An arginine, projecting from a strand beside a run of alanine- and proline-rich loop, was the most distinctive residue of the binding site. The target was a Cupin_2 domain-containing protein from Hyphomicrobiales, possibly just one domain of it, and the binder was a nanobody.

Target sequence: MPQFGRDDPSYDIADLRDYDLPPEAPALAQGLFRFNGINLRHCVIENGATDWLRHVDSDALFQVLDGELLVDLRLPDDAGIRNIVVKAGQVISIHAGVEHRTYSHGRAVLLVMDALAA

Starting nanobody: QVQLVETGGGSVQAGDSLTLSCAASERISHINILGWYRQVPGKEREPVAALNNAIKRINYADSVEGRFTISRDNAKNTMYLRMSSLKPEDTAVYYCAAELVTIHPPPYIYWGQGTQVTVSS

Here is the predicted structure of the unmutated complex.
Amino acid sequence: MPQFGRDDPSYDIADLRDYDLPPEAPALAQGLFRFNGINLRHCVIENGATDWLRHVDSDALFQVLDGELLVDLRLPDDAGIRNIVVKAGQVISIHAGVEHRTYSHGRAVLLVMDALAA
Amino acid sequence: QVQLVETGGGSVQAGDSLTLSCAASERISHINILGWYRQVPGKEREPVAALNNAIKRINYADSVEGRFTISRDNAKNTMYLRMSSLKPEDTAVYYCAAELVTIHPPPYIYWGQGTQVTVSS
Repeated sequence: MPQFGRDDPSYDIADLRDYDLPPEAPALAQGLFRFNGINLRHCVIENGATDWLRHVDSDALFQVLDGELLVDLRLPDDAGIRNIVVKAGQVISIHAGVEHRTYSHGRAVLLVMDALAA
Repeated sequence: QVQLVETGGGSVQAGDSLTLSCAASERISHINILGWYRQVPGKEREPVAALNNAIKRINYADSVEGRFTISRDNAKNTMYLRMSSLKPEDTAVYYCAAELVTIHPPPYIYWGQGTQVTVSS
């Protein structure tokens, strides 16, 4: 989708408190900025879990701002599934090619970063 | 799945005004970007105006700034493009578009069917 350029040549700002997750679509997010090839998104997960997915050409970074994020990794060579709890104040980087899914048992507030093209 | 339906296109003369409407099947307050695009036959679709709900920003193409206004009515779940001081160069098929962003890339992009605007000299 063709996009507009920047309005202010100096900076962009967003207030994360201005957006609440709609109750019917807990996996929706706010696309905040694209900087240096990185897509920055703000997401609130409350009842949702993703399907298994894999980013071929990008690491995926999840910063937990509040609550806890649960991450399952599918290990290579049929070594099984690793379950990871990422707590508020922690950041996880999931390397390119690693199959993963994310979910939460309560409300989790995240910043999500990756370099995947649209 | 977001469905978008444009209405309000037509034939007018240079200097006239038109207002296009885009009705959405999803709450437009929850859509990351709502926008208007246009396409002249044989050319690529180009952006006209966009409203970014995440960062509270409205952008216009240079060619329409000062003449076109994007707006929304959340209660009617409808986005608008008010076009004034129309020029023959504004003749195109106008599309509304919606970008939904989820925890995983890529974003989902939805398009309306388009509505023709024709501006005669």

Residues are numbered sequentially along each chain, not by an antibody scheme. Every structure and every effect on binding was computed, not measured.

The binder's CDR3 loop initially lay against that arginine, target Arg41, while CDR1 met target Pro22, CDR2 reached target Asp18, and the framework covered the target's N-terminus. Each mutant was made from the working design, the best one so far, and compared with it.

## Mutant 1: position 54

Mutating alanine 54 to glycine in CDR2 probably left the binder gripping the target more tightly, according to the prediction. The alanine had rested against target Gln30, whereas the glycine hydrogen-bonded to it through the backbone. Losing the methyl group may have let the loop settle closer. Binder Lys56 gained a salt bridge to target Asp20, and this mutant became the working design.

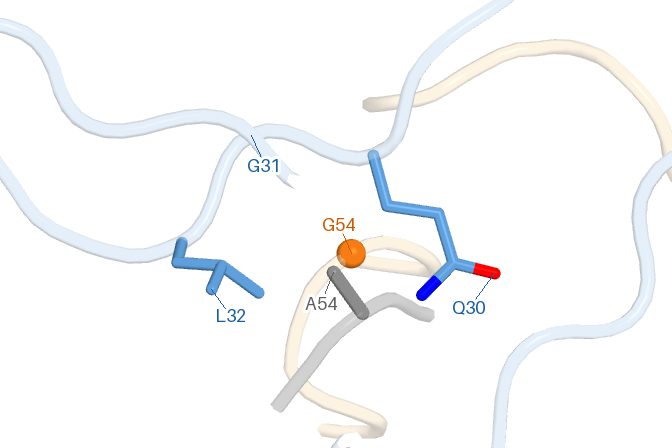
Alanine 54 to glycine beside target Gln30, Gly31 and Leu32, with the old side chain in gray, the new in orange and target residues in blue. These views use one predicted model apiece and draw its polar contacts as dashes; the discussion ignores those that don't recur across predictions.

## Mutant 2: position 109

The predicted effect of isoleucine 109 to aspartate, in CDR3, was negative. Aspartate still touched target Met1 and added a hydrogen bond to its backbone, but a charge is probably a poor neighbor for a methionine side chain. Binder Val101 also lost its backbone hydrogen bond with target Ala29.

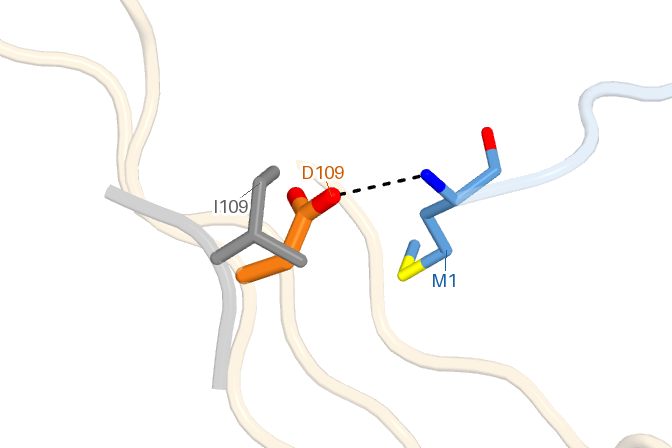
Isoleucine 109 to aspartate beside target Met1.

## Mutant 3: position 102

The threonine 102 to proline mutant, altered in CDR3, performed far worse than the working design in the prediction. The threonine backbone had hydrogen-bonded to target Arg41. The mutant could not be placed reliably on the target, so no contacts were available to explain the result.

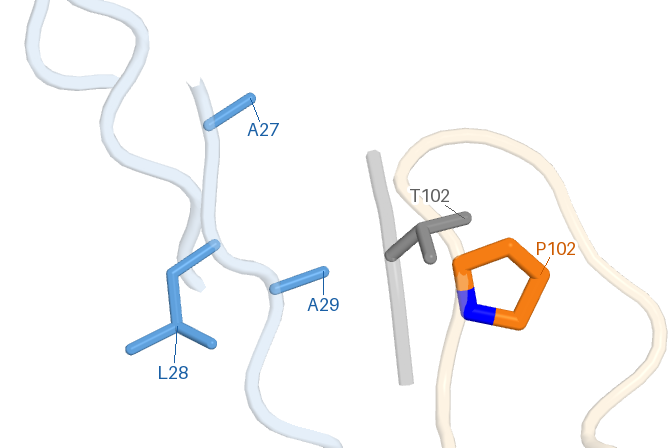
Threonine 102 to proline near target Ala27, Leu28 and Ala29.

## Mutant 4: positions 29, 30, 104 and 105

Together, serine 29 to valine and histidine 30 to tyrosine in CDR1, with histidine 104 to serine and proline 105 to glycine in CDR3, were predicted to tighten binding. Binder Val29 settled against target Pro22, and Tyr30 covered target Pro22, Ala25 and Leu28, a nonpolar patch suited to an aromatic ring.

In CDR3, Ser104 hydrogen-bonded to target His55, replacing the histidine's contacts with target Thr50 and Leu53. Where the proline had rested on target His55 and Asp114, Gly105 made backbone hydrogen bonds to target Arg41 and Asp114. Glycine offers an amide hydrogen and flexibility that proline lacks. No single mutation could be credited, and all four entered the working design.

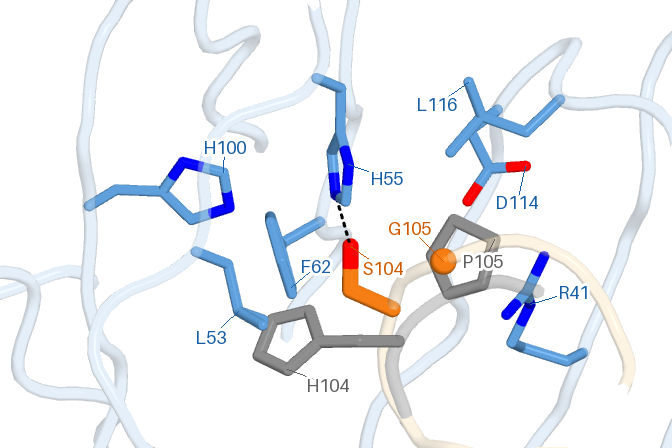
Histidine 104 to serine and proline 105 to glycine among target Arg41, Leu53, His55 and Asp114.

## Mutant 5: position 102

Threonine 102 to aspartate had a strongly negative predicted effect. The backbone hydrogen bond to target Arg41 survived, but the carboxylate formed no salt bridge with it. An unpaired charge may have unsettled the interface, as binder Tyr30 lost target Leu28 and binder Asn53 lost its hydrogen bond to target Asp20.

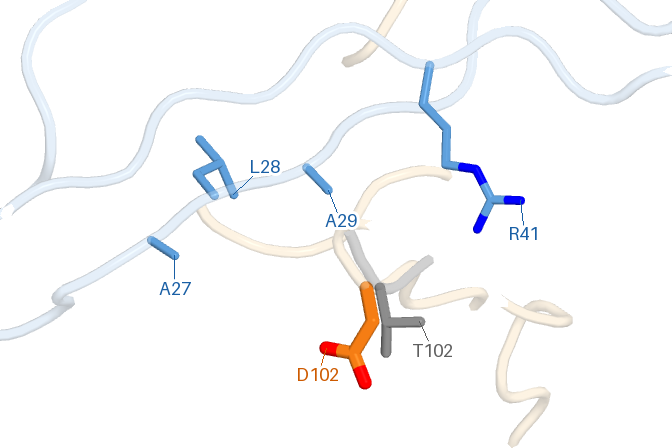
Threonine 102 to aspartate near target Leu28 and Arg41.

## Mutant 6: positions 52, 55, 57 and 101

A mutant combining asparagine 52 to proline, isoleucine 55 to proline and arginine 57 to threonine in CDR2 with valine 101 to glutamine in CDR3 was predicted to perform far worse. No dependable complex emerged. The mutations removed side chains that had met target Leu32 (binder Ile55), Asp7 (binder Arg57) and Ala29 (binder Val101), and the prolines may have distorted CDR2.

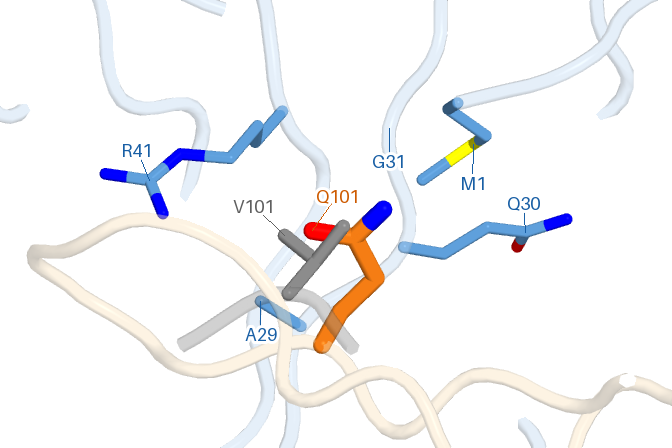
Valine 101 to glutamine near target Ala29, Gly31 and Arg41.

## Mutant 7: position 30

Tyrosine 30 to arginine was predicted to leave the binder holding on much less tightly. Arginine reached target Leu28 but gave up target Pro22 and Ala25. A flexible, charged chain was probably a poor substitute for a flat ring on this nonpolar patch.

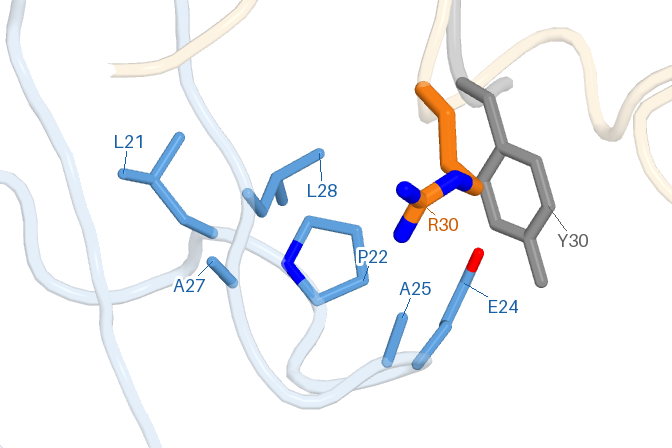
Tyrosine 30 to arginine beside target Pro22, Ala25 and Leu28.

## Mutant 8: positions 30, 101, 106 and 109

The joint effect of tyrosine 30 to phenylalanine, valine 101 to isoleucine, proline 106 to tyrosine and isoleucine 109 to tyrosine was computed to be strongly negative. Binder Phe30 kept only target Pro22, Ile101 traded target Gly31 for Gln30, and Tyr109 stayed on target Met1. Tyr106, in CDR3, lost the proline's contact with target Leu116. The blame could not be divided among them.

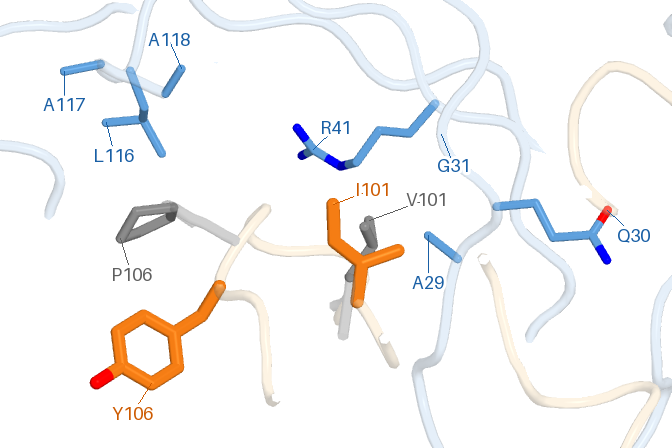
Valine 101 to isoleucine and proline 106 to tyrosine, with target Ala29, Arg41 and Leu116.

## Mutant 9: positions 30, 100, 101 and 103

With tyrosine 30 to phenylalanine, leucine 100 to serine, valine 101 to isoleucine and isoleucine 103 to tyrosine, the binder fared far worse in the prediction. Its position on the target was left uncertain. In CDR3, Leu100 had touched target Leu28, and Ile103 had nestled against target Cys43 and Ile45. Serine may have been too small for the first role, or tyrosine too large for the second.

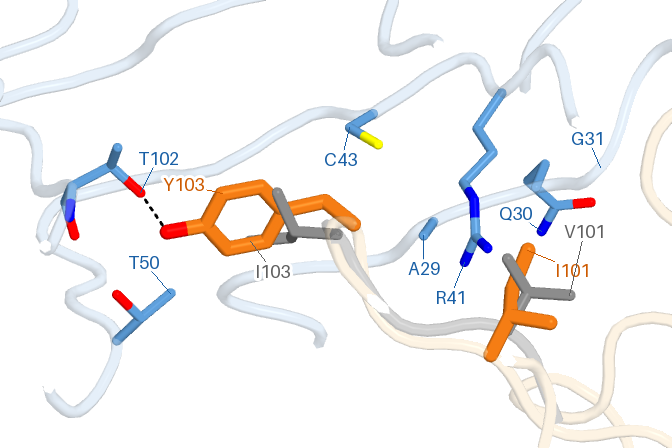
Isoleucine 103 to tyrosine and valine 101 to isoleucine near target Ala29, Arg41, Cys43 and Thr50.

## Mutant 10: positions 50, 101, 105 and 106

Alanine 50 to tryptophan in CDR2, with valine 101 to phenylalanine, glycine 105 to tryptophan and proline 106 to methionine in CDR3, was expected to loosen binding greatly. No credible binding mode was found. Every replacement added bulk, so crowding was a plausible cause, for instance where binder Ala50 had met target Phe4 or Gly105 had approached target Asp114.

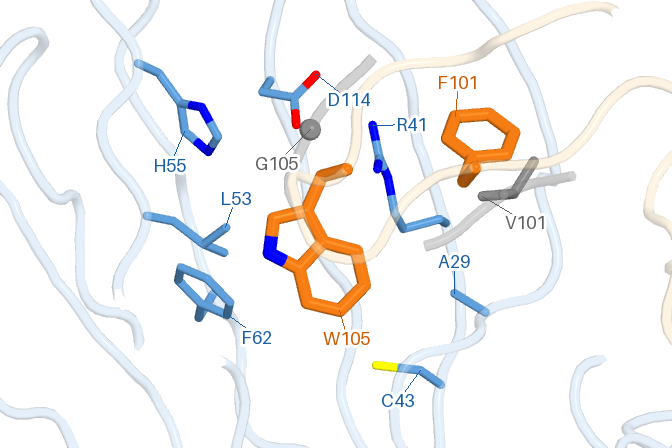
Glycine 105 to tryptophan and valine 101 to phenylalanine, laid onto the earlier design's pose near target Arg41, His55 and Asp114.

## Mutant 11: position 30

The modelled effect of tyrosine 30 to asparagine was strongly negative. The short amide only grazed target Pro22, Ala25 and Leu28, and binder Leu100 lost target Leu28 as well. Like arginine, asparagine apparently lacked the broad face needed to cover this loop.

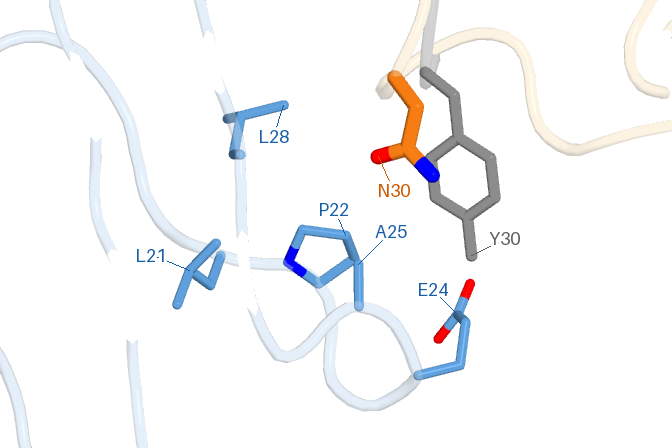
Tyrosine 30 to asparagine beside target Pro22, Ala25 and Leu28.

## Mutant 12: position 33

The isoleucine 33 to valine mutant, altered in CDR1, was predicted to perform on par with the working design. The shorter side chain no longer held steady contact with target Met1, suggesting that this contact contributed little. Isoleucine was retained.

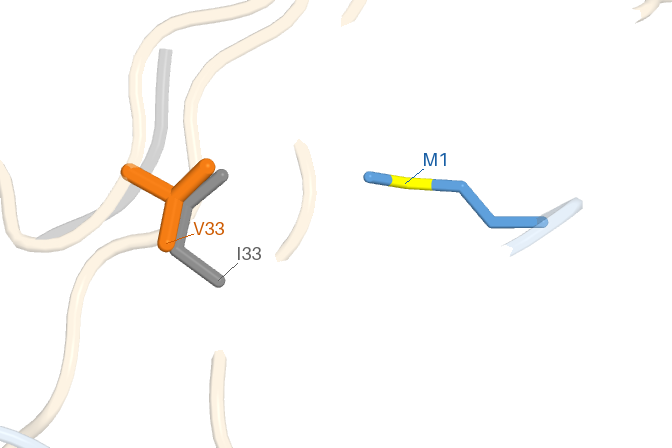
Isoleucine 33 to valine near target Met1.

## Mutant 13: positions 30, 102, 104 and 109

Combining tyrosine 30 to asparagine, threonine 102 to methionine, serine 104 to asparagine and isoleucine 109 to methionine left predicted binding much weaker. Binder Met102 added contacts with target Ala27 and Leu28, and Met109 stayed on target Met1. However, Asn104 exchanged the hydrogen bond to target His55 for contact with Leu53, and Asn30 kept only target Leu28. The mutation at 30, already costly alone, may have been sufficient cause.

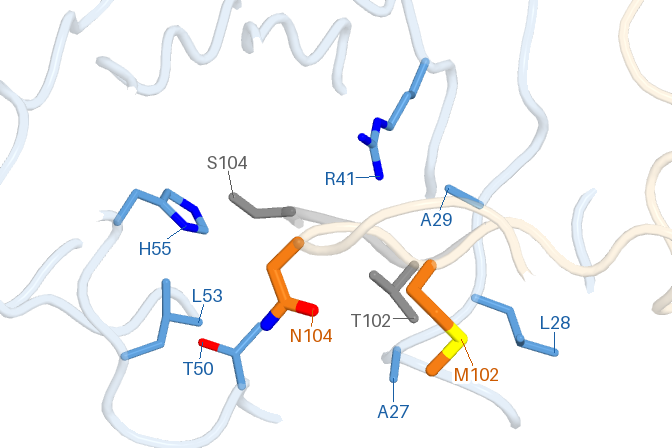
Serine 104 to asparagine and threonine 102 to methionine near target Leu28, Arg41, Leu53 and His55.

## Mutant 14: position 102

Threonine 102 to proline, now made in the current working design, had a positive predicted effect. Proline retained the backbone hydrogen bond to target Arg41, while binder Tyr30 gained target Pro26 and binder Ile103 gained target Leu28. The mutation was carried forward.

The same mutation had fared far worse in mutant 3, before positions 29, 30, 104 and 105 changed. Proline restricts the backbone, and perhaps the loop could accept that restriction only once Gly105 had replaced a nearby proline, although this was not tested separately.

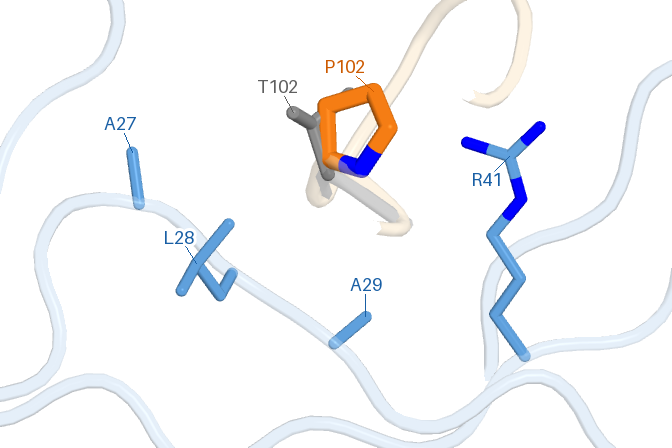
Threonine 102 to proline near target Ala27, Leu28, Ala29 and Arg41.

## Mutant 15: position 30

Against the target, the tyrosine 30 to glutamine mutant was computed to perform far worse. Glutamine touched target Leu28 but abandoned target Pro22, Ala25 and Pro26. Proline rings stack well against aromatic faces, which probably explained why another polar chain could not stand in for tyrosine.

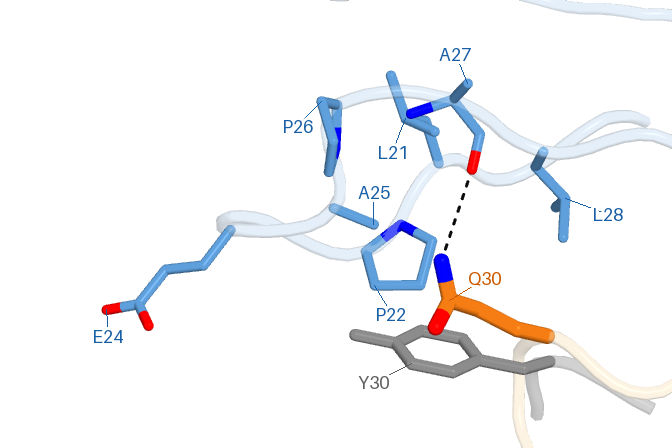
Tyrosine 30 to glutamine beside target Pro22, Ala25, Pro26 and Leu28.

## Mutant 16: positions 33, 55, 102 and 107

Isoleucine 33 to threonine, isoleucine 55 to alanine, proline 102 to threonine and proline 107 to isoleucine were together predicted to weaken binding greatly. Binder Thr33 only brushed target Met1, and Ala55 lost target Ala14 and most of its hold on Leu32. Thr102 kept the bond to target Arg41, while Ile107 in CDR3 added target Asn39 to its contact with Ala118. Lost nonpolar contact and the reversal at 102 may both have contributed.

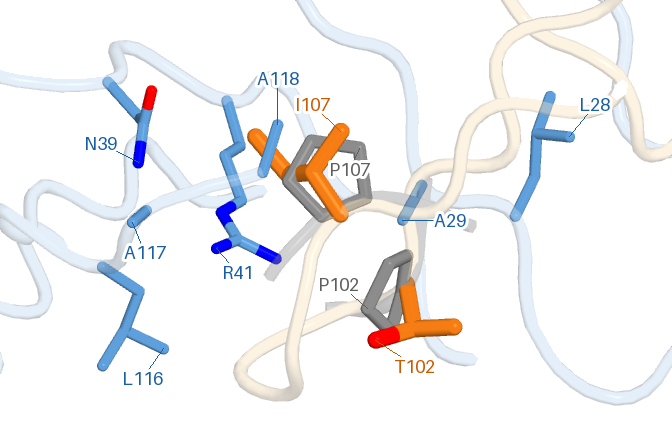
Proline 107 to isoleucine and proline 102 to threonine, with target Asn39, Arg41 and Ala118.

## Mutant 17: positions 30, 53, 102 and 105

The predicted effect of tyrosine 30 to arginine, asparagine 53 to glutamine, proline 102 to phenylalanine and glycine 105 to glutamate was strongly negative. The complex could not be modelled with confidence. Arginine at 30 had already been costly alone, and binder Glu105 may have brought a negative charge too near target Asp114.

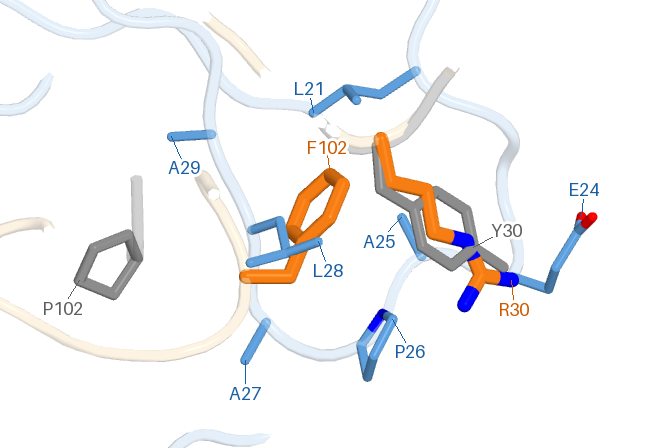
Tyrosine 30 to arginine and proline 102 to phenylalanine, laid onto the earlier design's pose near target Ala25, Pro26 and Leu28.

## Mutant 18: positions 32, 56, 57 and 109

The mutant carrying asparagine 32 to threonine, lysine 56 to glutamate, arginine 57 to asparagine and isoleucine 109 to methionine did far worse in the prediction. It found no well-defined position on the target. In CDR1, Asn32 had hydrogen-bonded to the backbone of target Gly31. In CDR2, Lys56 and Arg57 had paired with target Asp20 and Asp7, so reversing one charge and removing the other plausibly contributed.

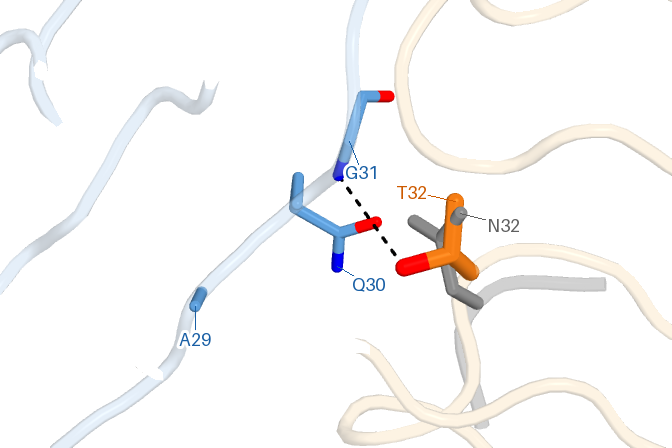
Asparagine 32 to threonine near target Ala29, Gln30 and Gly31.

## Mutant 19: position 101

Valine 101 to threonine probably loosened the binder's hold, by the prediction. Threonine kept the backbone hydrogen bond with target Ala29 and the contact with target Arg41, but lost target Gly31. Binder Pro106 and Pro107 also left the target's C-terminus. Since the two side chains have similar shapes, the position appeared to prefer a methyl group to a hydroxyl.

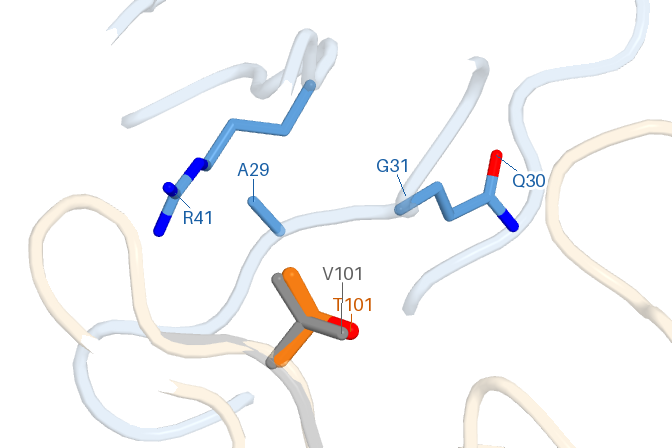
Valine 101 to threonine among target Ala29, Gly31 and Arg41.

## What the predictions favored

The best design was mutant 14. It carried serine 29 to valine, histidine 30 to tyrosine, alanine 54 to glycine, threonine 102 to proline, histidine 104 to serine and proline 105 to glycine. Its predicted binding was far better than that of the starting nanobody, although its modelled interface was only moderately certain.

Final nanobody: QVQLVETGGGSVQAGDSLTLSCAASERIVYINILGWYRQVPGKEREPVAALNNGIKRINYADSVEGRFTISRDNAKNTMYLRMSSLKPEDTAVYYCAAELVPISGPPYIYWGQGTQVTVSS

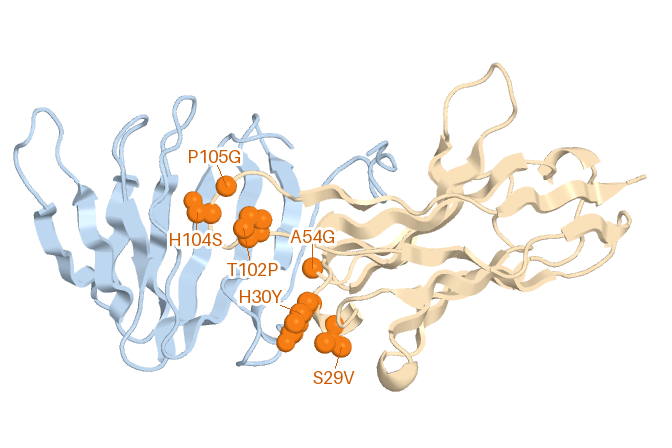
The whole final complex, with the target in pale blue, the binder in pale orange and side chains that differ from the start as orange spheres.

The predictions favored tyrosine at binder position 30, spread over target Pro22, Ala25, Pro26 and Leu28. In CDR3 they favored nonpolar Val101 and Ile103, with backbone hydrogen bonds to target Ala29 and Ala27. They also favored small residues at 104 and 105, tested as part of a group, facing target His55, Arg41 and Asp114. Target Arg41 was hydrogen-bonded by the binder's backbone, and proline at 102 helped only in the design that already carried that group.

In CDR2, glycine was preferred at 54. The best model also kept a nonpolar residue at 55 and positive charges at 56 and 57 opposite the target's aspartates, though these were never tested singly. Isoleucine 109 and the framework's aromatic residues covered target Met1.

The predictions argued against arginine, asparagine or glutamine at 30, threonine at 101 and aspartate at 102 or 109, and against combinations that loaded CDR3 with bulky side chains.